# A minibinder for a fungal cyclin-dependent kinases regulatory subunit

Our target is a fungal cyclin-dependent kinases regulatory subunit: MHAFILLLEIFGGKVDPGTMSHVPITQRKQLQNDILEYRDSIVYSDKYTDDYFEYRHVILPKPLAKYVLTDRLMTDEEWRGIGIQQSLGWEHYMIHAPEPHVIMFRREKNYTEKYLMMRKGKQTINVQ

Our starting binder is this 76-residue protein: MSLEEKAREIVEEEFRKRYPELAGKYRVFISMVPASGAYLFLAKFLPLDADENDYSPAIYFVVQYHRGEWRVYEAR

A model of the two together, with the target as the first chain:
């Protein structure tokens, strides 16, 4: 939580809303409205782990589930763009076709350490 | 007993513990999902009279077998 708040302050206090570029232009206004209405109905599971990863699944209500991509994995920006709000590093890593509304995420267990290293590298490289 | 059969036994017991008022009124669908050093099973509980494609009343669990231990996680 505190690291997330600090990241928000670094980015001017804005949460990354993602993108709707994967959604047809004619549906984007409806998606904005569906997010406002149904965002609080998204269910976020507890985390579970194996030796290398932590995992989480997110269950979308039907009005948001219709925007899920079923033919490829969503990028960070794409799943944020349909209303999912969670910290950095989560990766949509598989599609469970019988339950496409259940979005399966994983993240490396030492992500905080890797994220700090990546930020230092990005700041150095991204001067341009 | 296969790992899937064991996972089913475990999650059905956990469902009865957490939702005793729903015991005998739900069925479970289980499938294995990918993991990197554990076996993970996604379990969907639906009312007996629900269409399997109507997930509104579903209750979801993940059952994990890792390092010889079984664990159960719920998201509803």
């Amino acid at each position: 939580m505190h690291a997330f708040i600090l990241l928000l302050e670094i980015f001017g206090g804005k949460v990354d809303p993602g993108t709707m570029s994967h959604v047809p232009i004619t549906q984007r206004k409806q998606l904005q409205n569906d997010i406002l209405e149904y965002r609080d109905s998204i269910v976020y599971s507890d985390k579970y782990t194996d030796d290398y990863f932590e995992y989480r699944h997110v269950i979308l209500p039907k009005p948001l589930a219709k925007y899920v991509l079923t033919d490829r994995l969503m990028t960070d920006e794409e799943w944020r763009g349909i209303g999912i709000q969670q910290s950095l590093g989560w990766e949509h890593y598989m599609i469970h076709a019988p339950e496409p509304h259940v979005i399966m995420f994983r993240r490396e267990k030492n992500y905080t350490e890797k994220y700090l290293m990546m930020r230092k590298g990005k700041q150095t490289i991204n001067v341009q | 007993m296969s790992l899937e059969e064991k996972a089913r036994e475990i999650v059905e017991e956990e469902f009865r513990k957490r939702y005793p008022e729903l015991a005998g009124k739900y069925r479970v669908f289980i499938s294995m999902v990918p993991a990197s050093g554990a076996y993970l099973f996604l379990a969907k509980f639906l009312p007996l009279d629900a269409d399997e494609n109507d997930y509104s009343p579903a209750i979801y669990f993940v059952v994990q077998y890792h390092r010889g231990e079984w664990r159960v996680y719920e998201a509803r």

The site centers on the target's strands, which present Tyr55, His57, Ile59 and Val102. Around them lie loops carrying Tyr48, the acidic Asp50 and Asp51, Met94 and Glu99, and a helix carrying Lys62. Everything we see is computed rather than measured: a model predicts each structure, and we infer a change's effect from its assessment of the interface. Each step modifies the best design so far, the current lead.

## The central strands and the helix contact

We begin with L40I. On the binder's second strand, Leu40 rests against the target's Tyr48 and Tyr55. The change is predicted to have essentially no effect, so we keep the starting design. Isoleucine reaches the same tyrosines, while contact with the target's His57 passes from binder Val62 to Leu42. Either hydrophobic shape seems to fit.

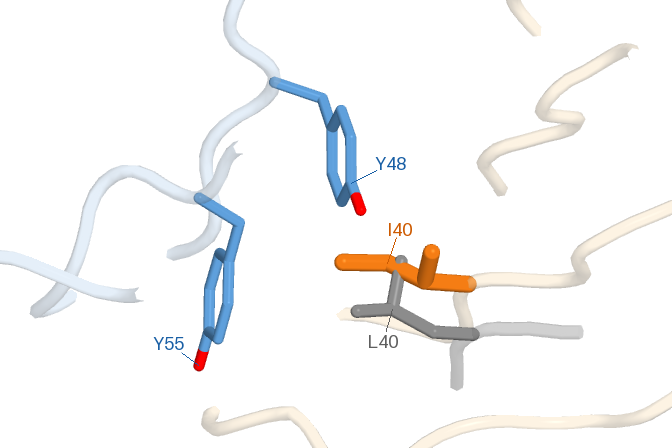
Here is L40I beside target Tyr48 and Tyr55, with the old side chain gray, the new one orange and the target's residues blue. Throughout, dashed lines are the polar contacts of just the one model drawn; the text counts only contacts that most of the models share.

Next come Y55W and V62L. The binder's loop residue Tyr55 hydrogen-bonds to the target's Leu60 backbone and lies against Lys62 and His101; on the third strand, binder Val62 touches target Tyr48 and His57. Predicted binding goes up, and this becomes the current lead. Tryptophan keeps the tyrosine's contacts and adds the target's Ala65, while leucine keeps the valine's partners. Both may bury more surface, though this step cannot divide the credit.

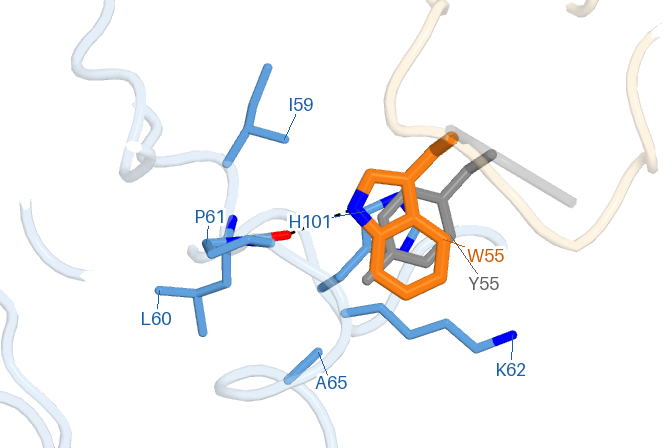
Y55W is shown with target Leu60, Lys62, Ala65 and His101.

Now we try L62F, replacing the binder leucine that meets target Tyr48 and His57. Versus the current lead, the model makes this a much weaker binder. Phenylalanine keeps His57 but loses Tyr48. Binder Pro34 and Ser36 also lose their backbone hydrogen bonds to target Tyr93 and Tyr55, and Ser36 leaves Phe53. The rigid ring probably shifts how the binder sits.

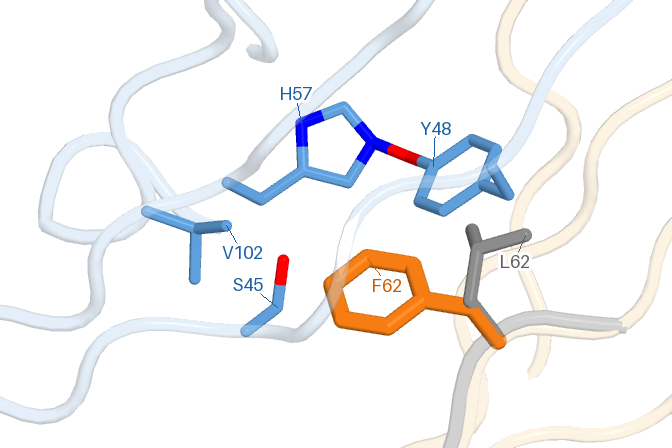
L62F appears with target Tyr48 and His57.

## The loops and the sheet between them

Take S36A with Y73W. The binder's Ser36 makes backbone hydrogen bonds with target Asp50 and Tyr55 and touches Phe53; binder Tyr73, on the fourth strand, leans on target Tyr48. The predicted effect is strongly unfavorable. The model cannot place this variant reliably, so we have no new contacts to read. Either the lost serine hydroxyl or the larger ring could be responsible.

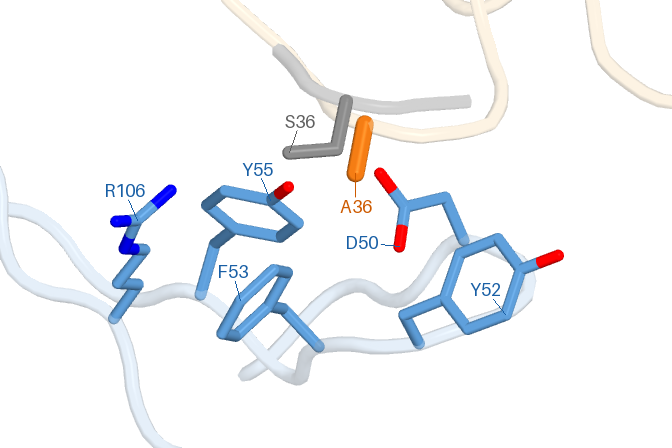
S36A is drawn among target Asp50, Phe53 and Tyr55.

L42V shortens a second-strand binder residue that touches the target's His57 and Val102. Predicted binding drops sharply, and the binder's position becomes uncertain. Valine is still hydrophobic and suits a strand, so the likely problem is reach: it may leave a gap against the target's sheet.

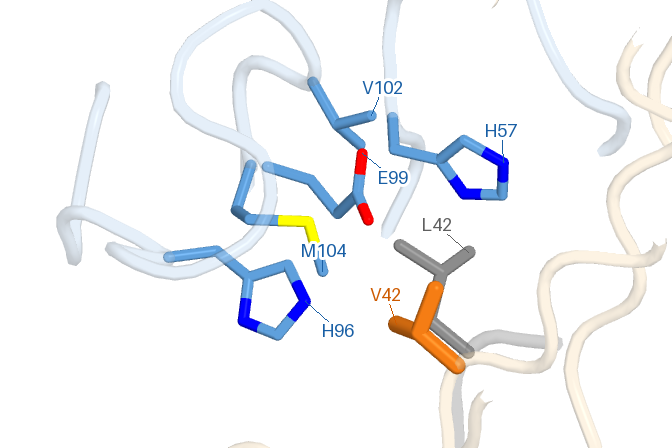
We see L42V near target His57 and Val102.

We turn to W55S with R76Y. Binder Trp55 contacts target Leu60, Lys62, Ala65 and His101, while the terminal Arg76 only grazes target Val43. Against the current lead, we expect a far weaker binder. No dependable complex emerges. Serine can supply neither the ring's surface nor its reach, a plausible cause, but the terminal change may also matter.

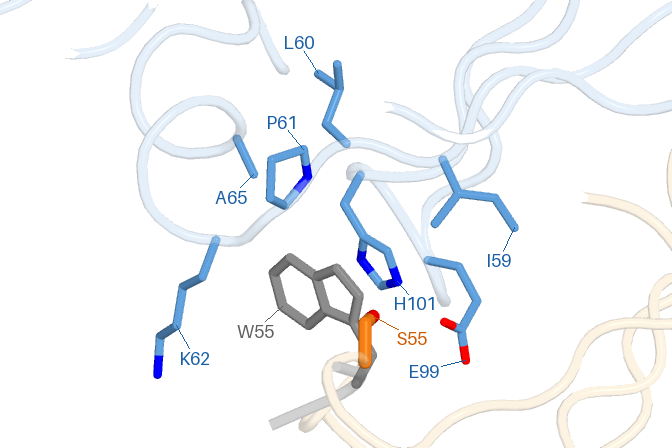
W55S, laid onto the earlier design's pose, is shown with target Leu60, Lys62, Ala65 and His101.

S31T comes with W55L. On the binder's first strand, Ser31 hydrogen-bonds to target His96; Trp55 is again the ring beside the target's helix. The pair is computed to be highly unfavorable, with no trustworthy placement. Leucine cannot donate tryptophan's hydrogen bond to the target's Leu60 backbone, and threonine's extra methyl might crowd His96. We cannot separate the two.

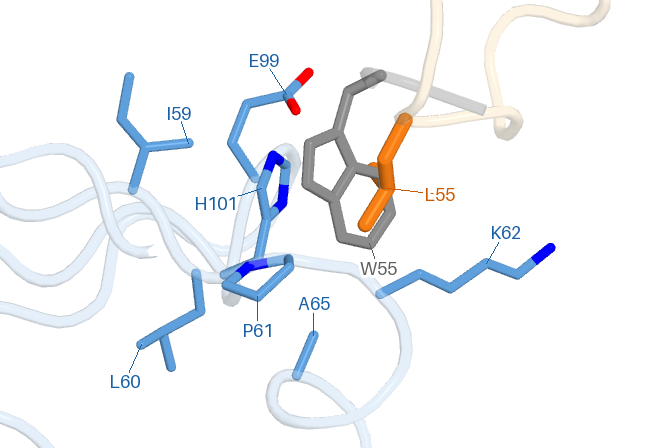
W55L sits by target Leu60, Lys62 and His101.

L62V returns the binder residue touching target Tyr48 and His57 to its starting identity, with Trp55 still in place. Predicted binding goes down, and we keep leucine. Valine has the same partners, so the contacts alone don't explain the loss; perhaps leucine fills the space more snugly. This does show that V62L contributes to the current lead.

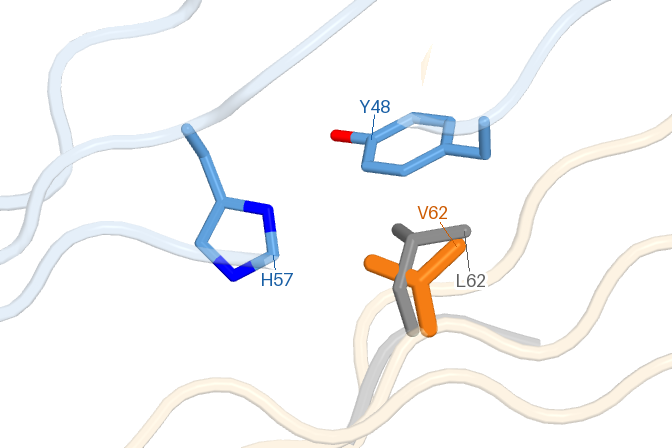
L62V is pictured with target Tyr48 and His57.

## The rim and the third strand

Consider G37Y with N53W, both in binder loops. Gly37 makes a backbone hydrogen bond to target Asp50, and Asn53 just brushes target Lys62. Compared with the current lead, this is probably the weaker binder in the model. Tyrosine keeps the bond and spreads over the target's Asp50, Asp51, Tyr52 and Phe53, while tryptophan still hardly reaches Lys62. The added contact doesn't explain the decline, and either change could be behind it.

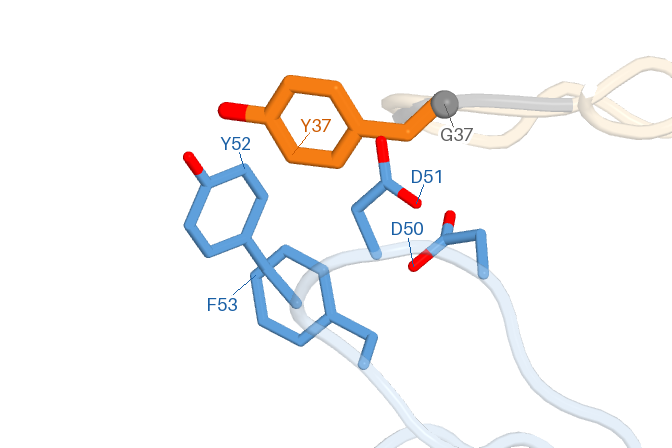
G37Y appears with target Asp50, Asp51, Tyr52 and Phe53.

Next we pair Y60M with E74M. The binder's third-strand Tyr60 lies against target Ile59 and Val102 and hydrogen-bonds to Glu99 and His101; binder Glu74 has only glancing contact with target Asp46. The prediction is markedly unfavorable, and the docking is unresolved. Methionine cannot reproduce tyrosine's combination of ring and hydroxyl, which makes Y60M the likelier cause, though it isn't isolated.

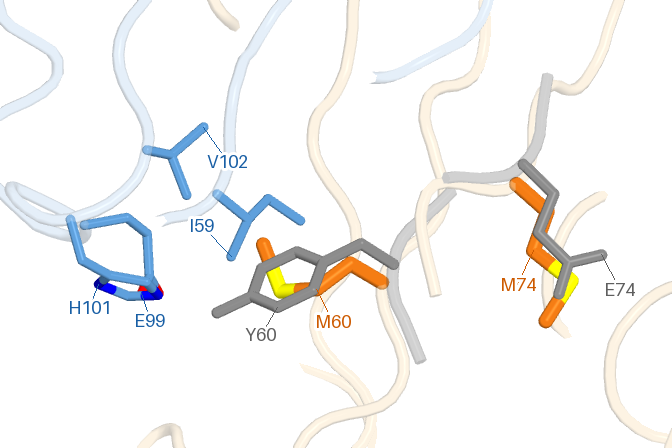
Y60M and E74M are shown with target Ile59, Glu99, His101 and Val102.

E74K and R76W alter the binder's tail, where Glu74 and Arg76 skim the target's Asp46 and Val43, respectively. Predicted binding falls steeply, and the model settles on no convincing arrangement. Such faint original contacts don't account for that, especially as lysine might be expected to suit a nearby aspartate.

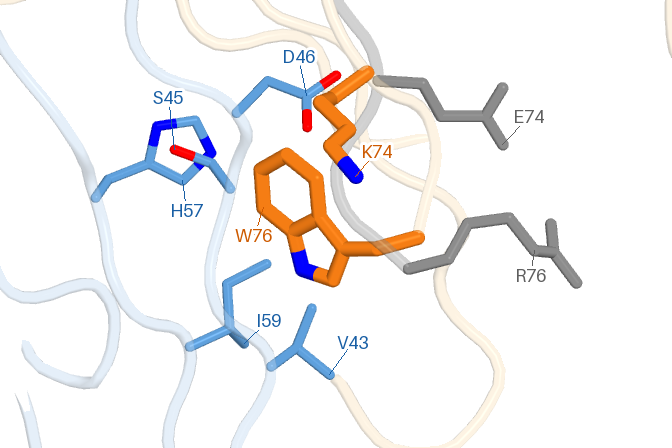
R76W and E74K, laid onto the earlier design's pose, appear near target Val43 and Asp46.

## Across the binder's sheet

Now S36L joins L42S. Binder Ser36 nestles among target Asp50, Phe53 and Tyr55, and binder Leu42 covers target His57 and Val102. Relative to the current lead, the variant is predicted to bind far more weakly. Its placement is unreliable. Shortening Leu42 was already costly on its own, so a small polar serine could suffice, but leucine might also crowd the loop.

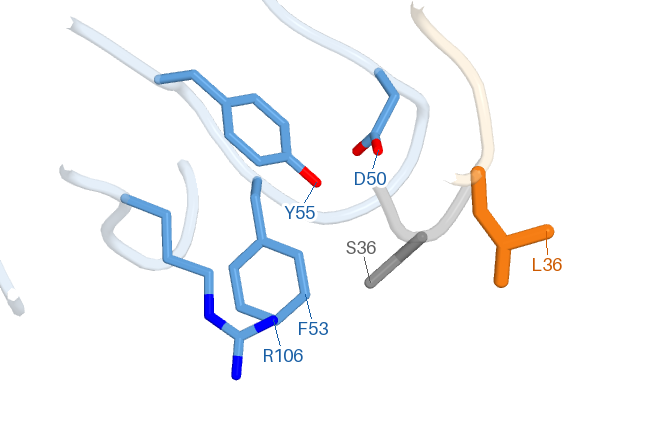
S36L is laid onto the earlier design's pose beside target Asp50, Phe53 and Tyr55.

L42M, at that same contact with target His57 and Val102, comes with A75R, replacing a fourth-strand binder alanine that touches target Ser45. The modelled effect is unfavorable. Methionine keeps its partners and adds the target's Met104; arginine keeps Ser45 and adds Asp46. The contacts don't explain the loss, although ordering long, flexible side chains can carry a cost.

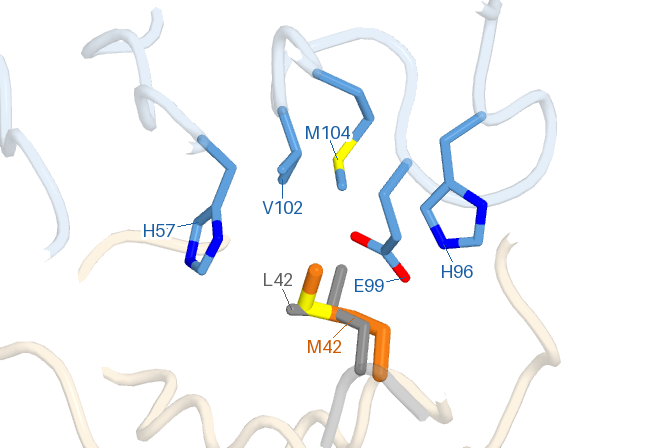
L42M is drawn with target His57, Val102 and Met104.

We move to P34W with L62W. The binder's loop residue Pro34 touches target Met94 and makes a backbone hydrogen bond to Tyr93, while binder Leu62 meets target Tyr48 and His57. Predicted binding goes down heavily, with no credible pose. Tryptophan at 62 may repeat the difficulty we saw with phenylalanine, and losing proline may loosen the loop.

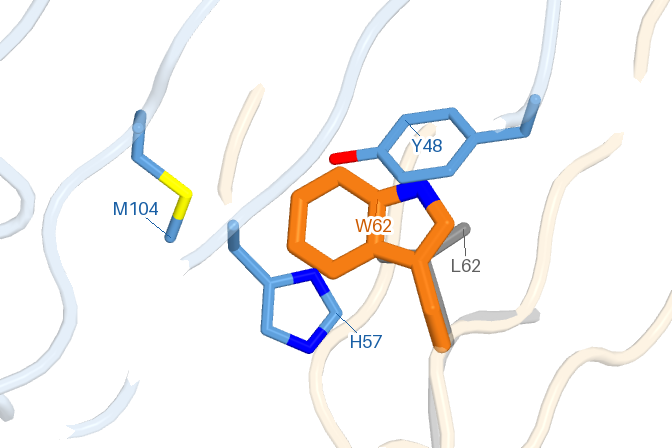
L62W is shown near target Tyr48, His57 and Met104.

K44R replaces the binder's second-strand lysine, which lies against target Glu99 and forms a salt bridge with it. Versus the current lead, we expect a much weaker binder. The model can no longer position it with confidence. Since the positive charge remains, the trouble may be arginine's longer reach and broad, flat tip.

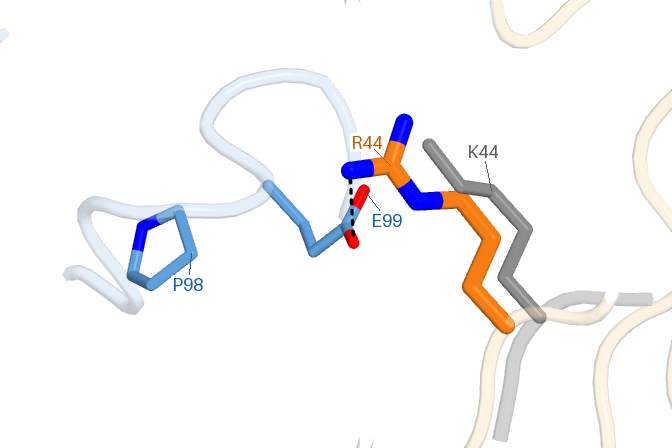
K44R appears beside target Pro98 and Glu99.

## The acidic loop

G37T puts a side chain on the binder glycine whose backbone bonds to target Asp50. The predicted effect is strongly favorable, and this is our new current lead. Threonine keeps that bond, hydrogen-bonds to both the backbone and side chain of target Asp51, and nestles against Asp51 and Tyr52. Elsewhere, binder Leu40 gains contact with target Tyr55, and binder Asn53 gains a backbone hydrogen bond with target Lys62. A compact hydroxyl group seems well matched to this acidic loop, supplying bonds that tyrosine did not.

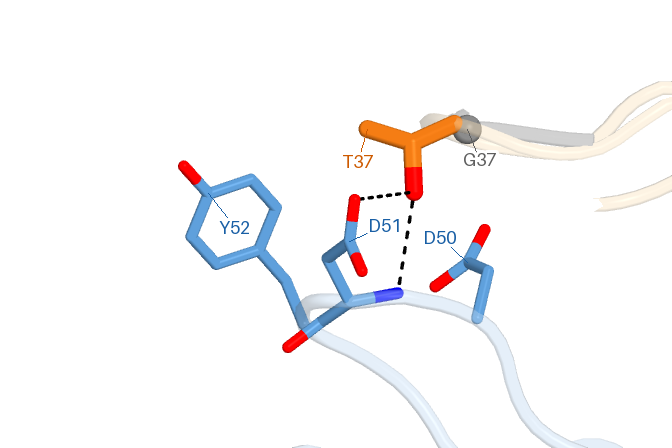
G37T is pictured with target Asp50, Asp51 and Tyr52.

Then we take P34E with H66Y. Binder Pro34 contacts target Tyr93 and Met94; binder His66, on the third strand, touches target Asp50 and hydrogen-bonds to Asp51. Predicted binding drops a long way, and the complex is poorly defined. Glutamate removes proline's rigidity and puts a charge beside a hydrophobic methionine, but this step alone cannot assign the cause.

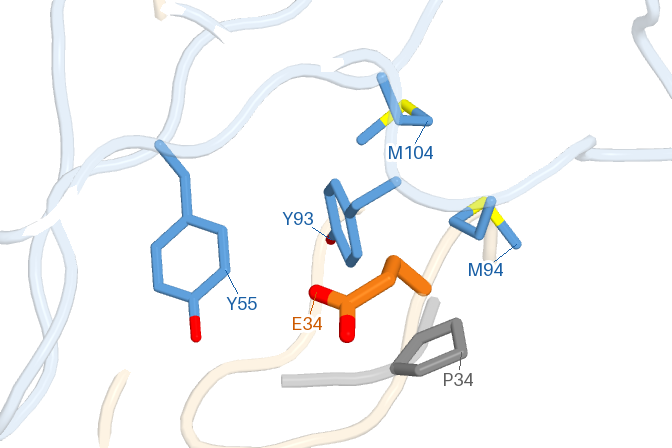
P34E, laid onto the earlier design's pose, is shown with target Tyr93 and Met94.

H66Y by itself replaces the binder histidine facing target Asp50 and Asp51. Beside the current lead, it is predicted to be about an equally good binder, so histidine stays. Tyrosine keeps those contacts and adds packing and a hydrogen bond to the Asp51 backbone, while binder Asn53 loses its bond to target Lys62. These may offset each other. The result points to P34E as the main cause of the previous loss.

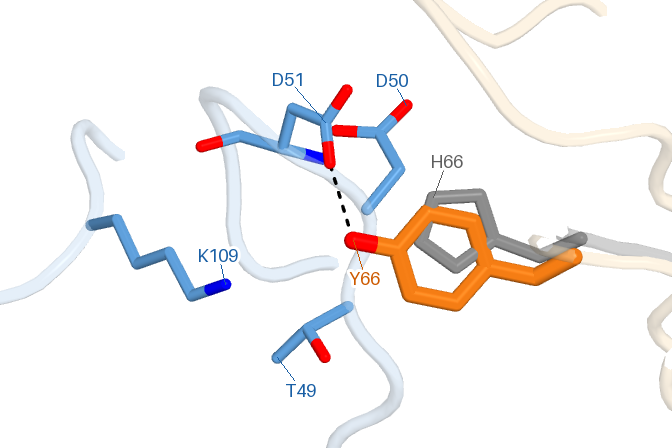
H66Y is drawn with target Asp50 and Asp51.

## The whole interface

Our best design carries G37T, Y55W and V62L. Its interface is confidently modelled, and it is predicted to bind far better than the starting design.

Here is its sequence: MSLEEKAREIVEEEFRKRYPELAGKYRVFISMVPASTAYLFLAKFLPLDADENDWSPAIYFLVQYHRGEWRVYEAR

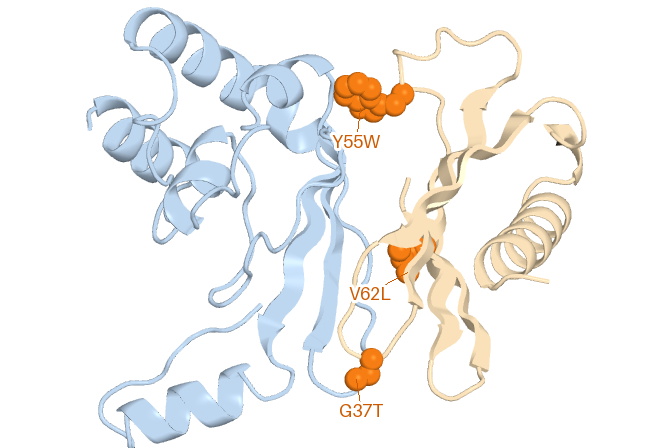
In the whole final complex, the target is pale blue, the binder pale orange, and the side chains that differ from the start are orange spheres.

So what does this target want? Over its sheet, the predictions favor medium-sized aliphatic side chains: leucine at binder position 62 against Tyr48 and His57, leucine at 42 by Val102, and leucine or isoleucine at 40. At its acidic loop, they favor a small hydrogen-bonding residue, threonine at 37, with histidine or tyrosine at 66. At Glu99, they prefer lysine at 44 to arginine.

The predictions also favor keeping the binder's Trp55 and Tyr60, rings that both cover surface and donate hydrogen bonds, along with Pro34 and Ser36, although the evidence for these comes from paired changes. They argue against aromatic bulk at 62, against shortening 42 or 62, and against assuming that the lightly touching tail is free to vary. Throughout, the model appears to favor close fit and well-placed hydrogen bonds over simply touching more of the target.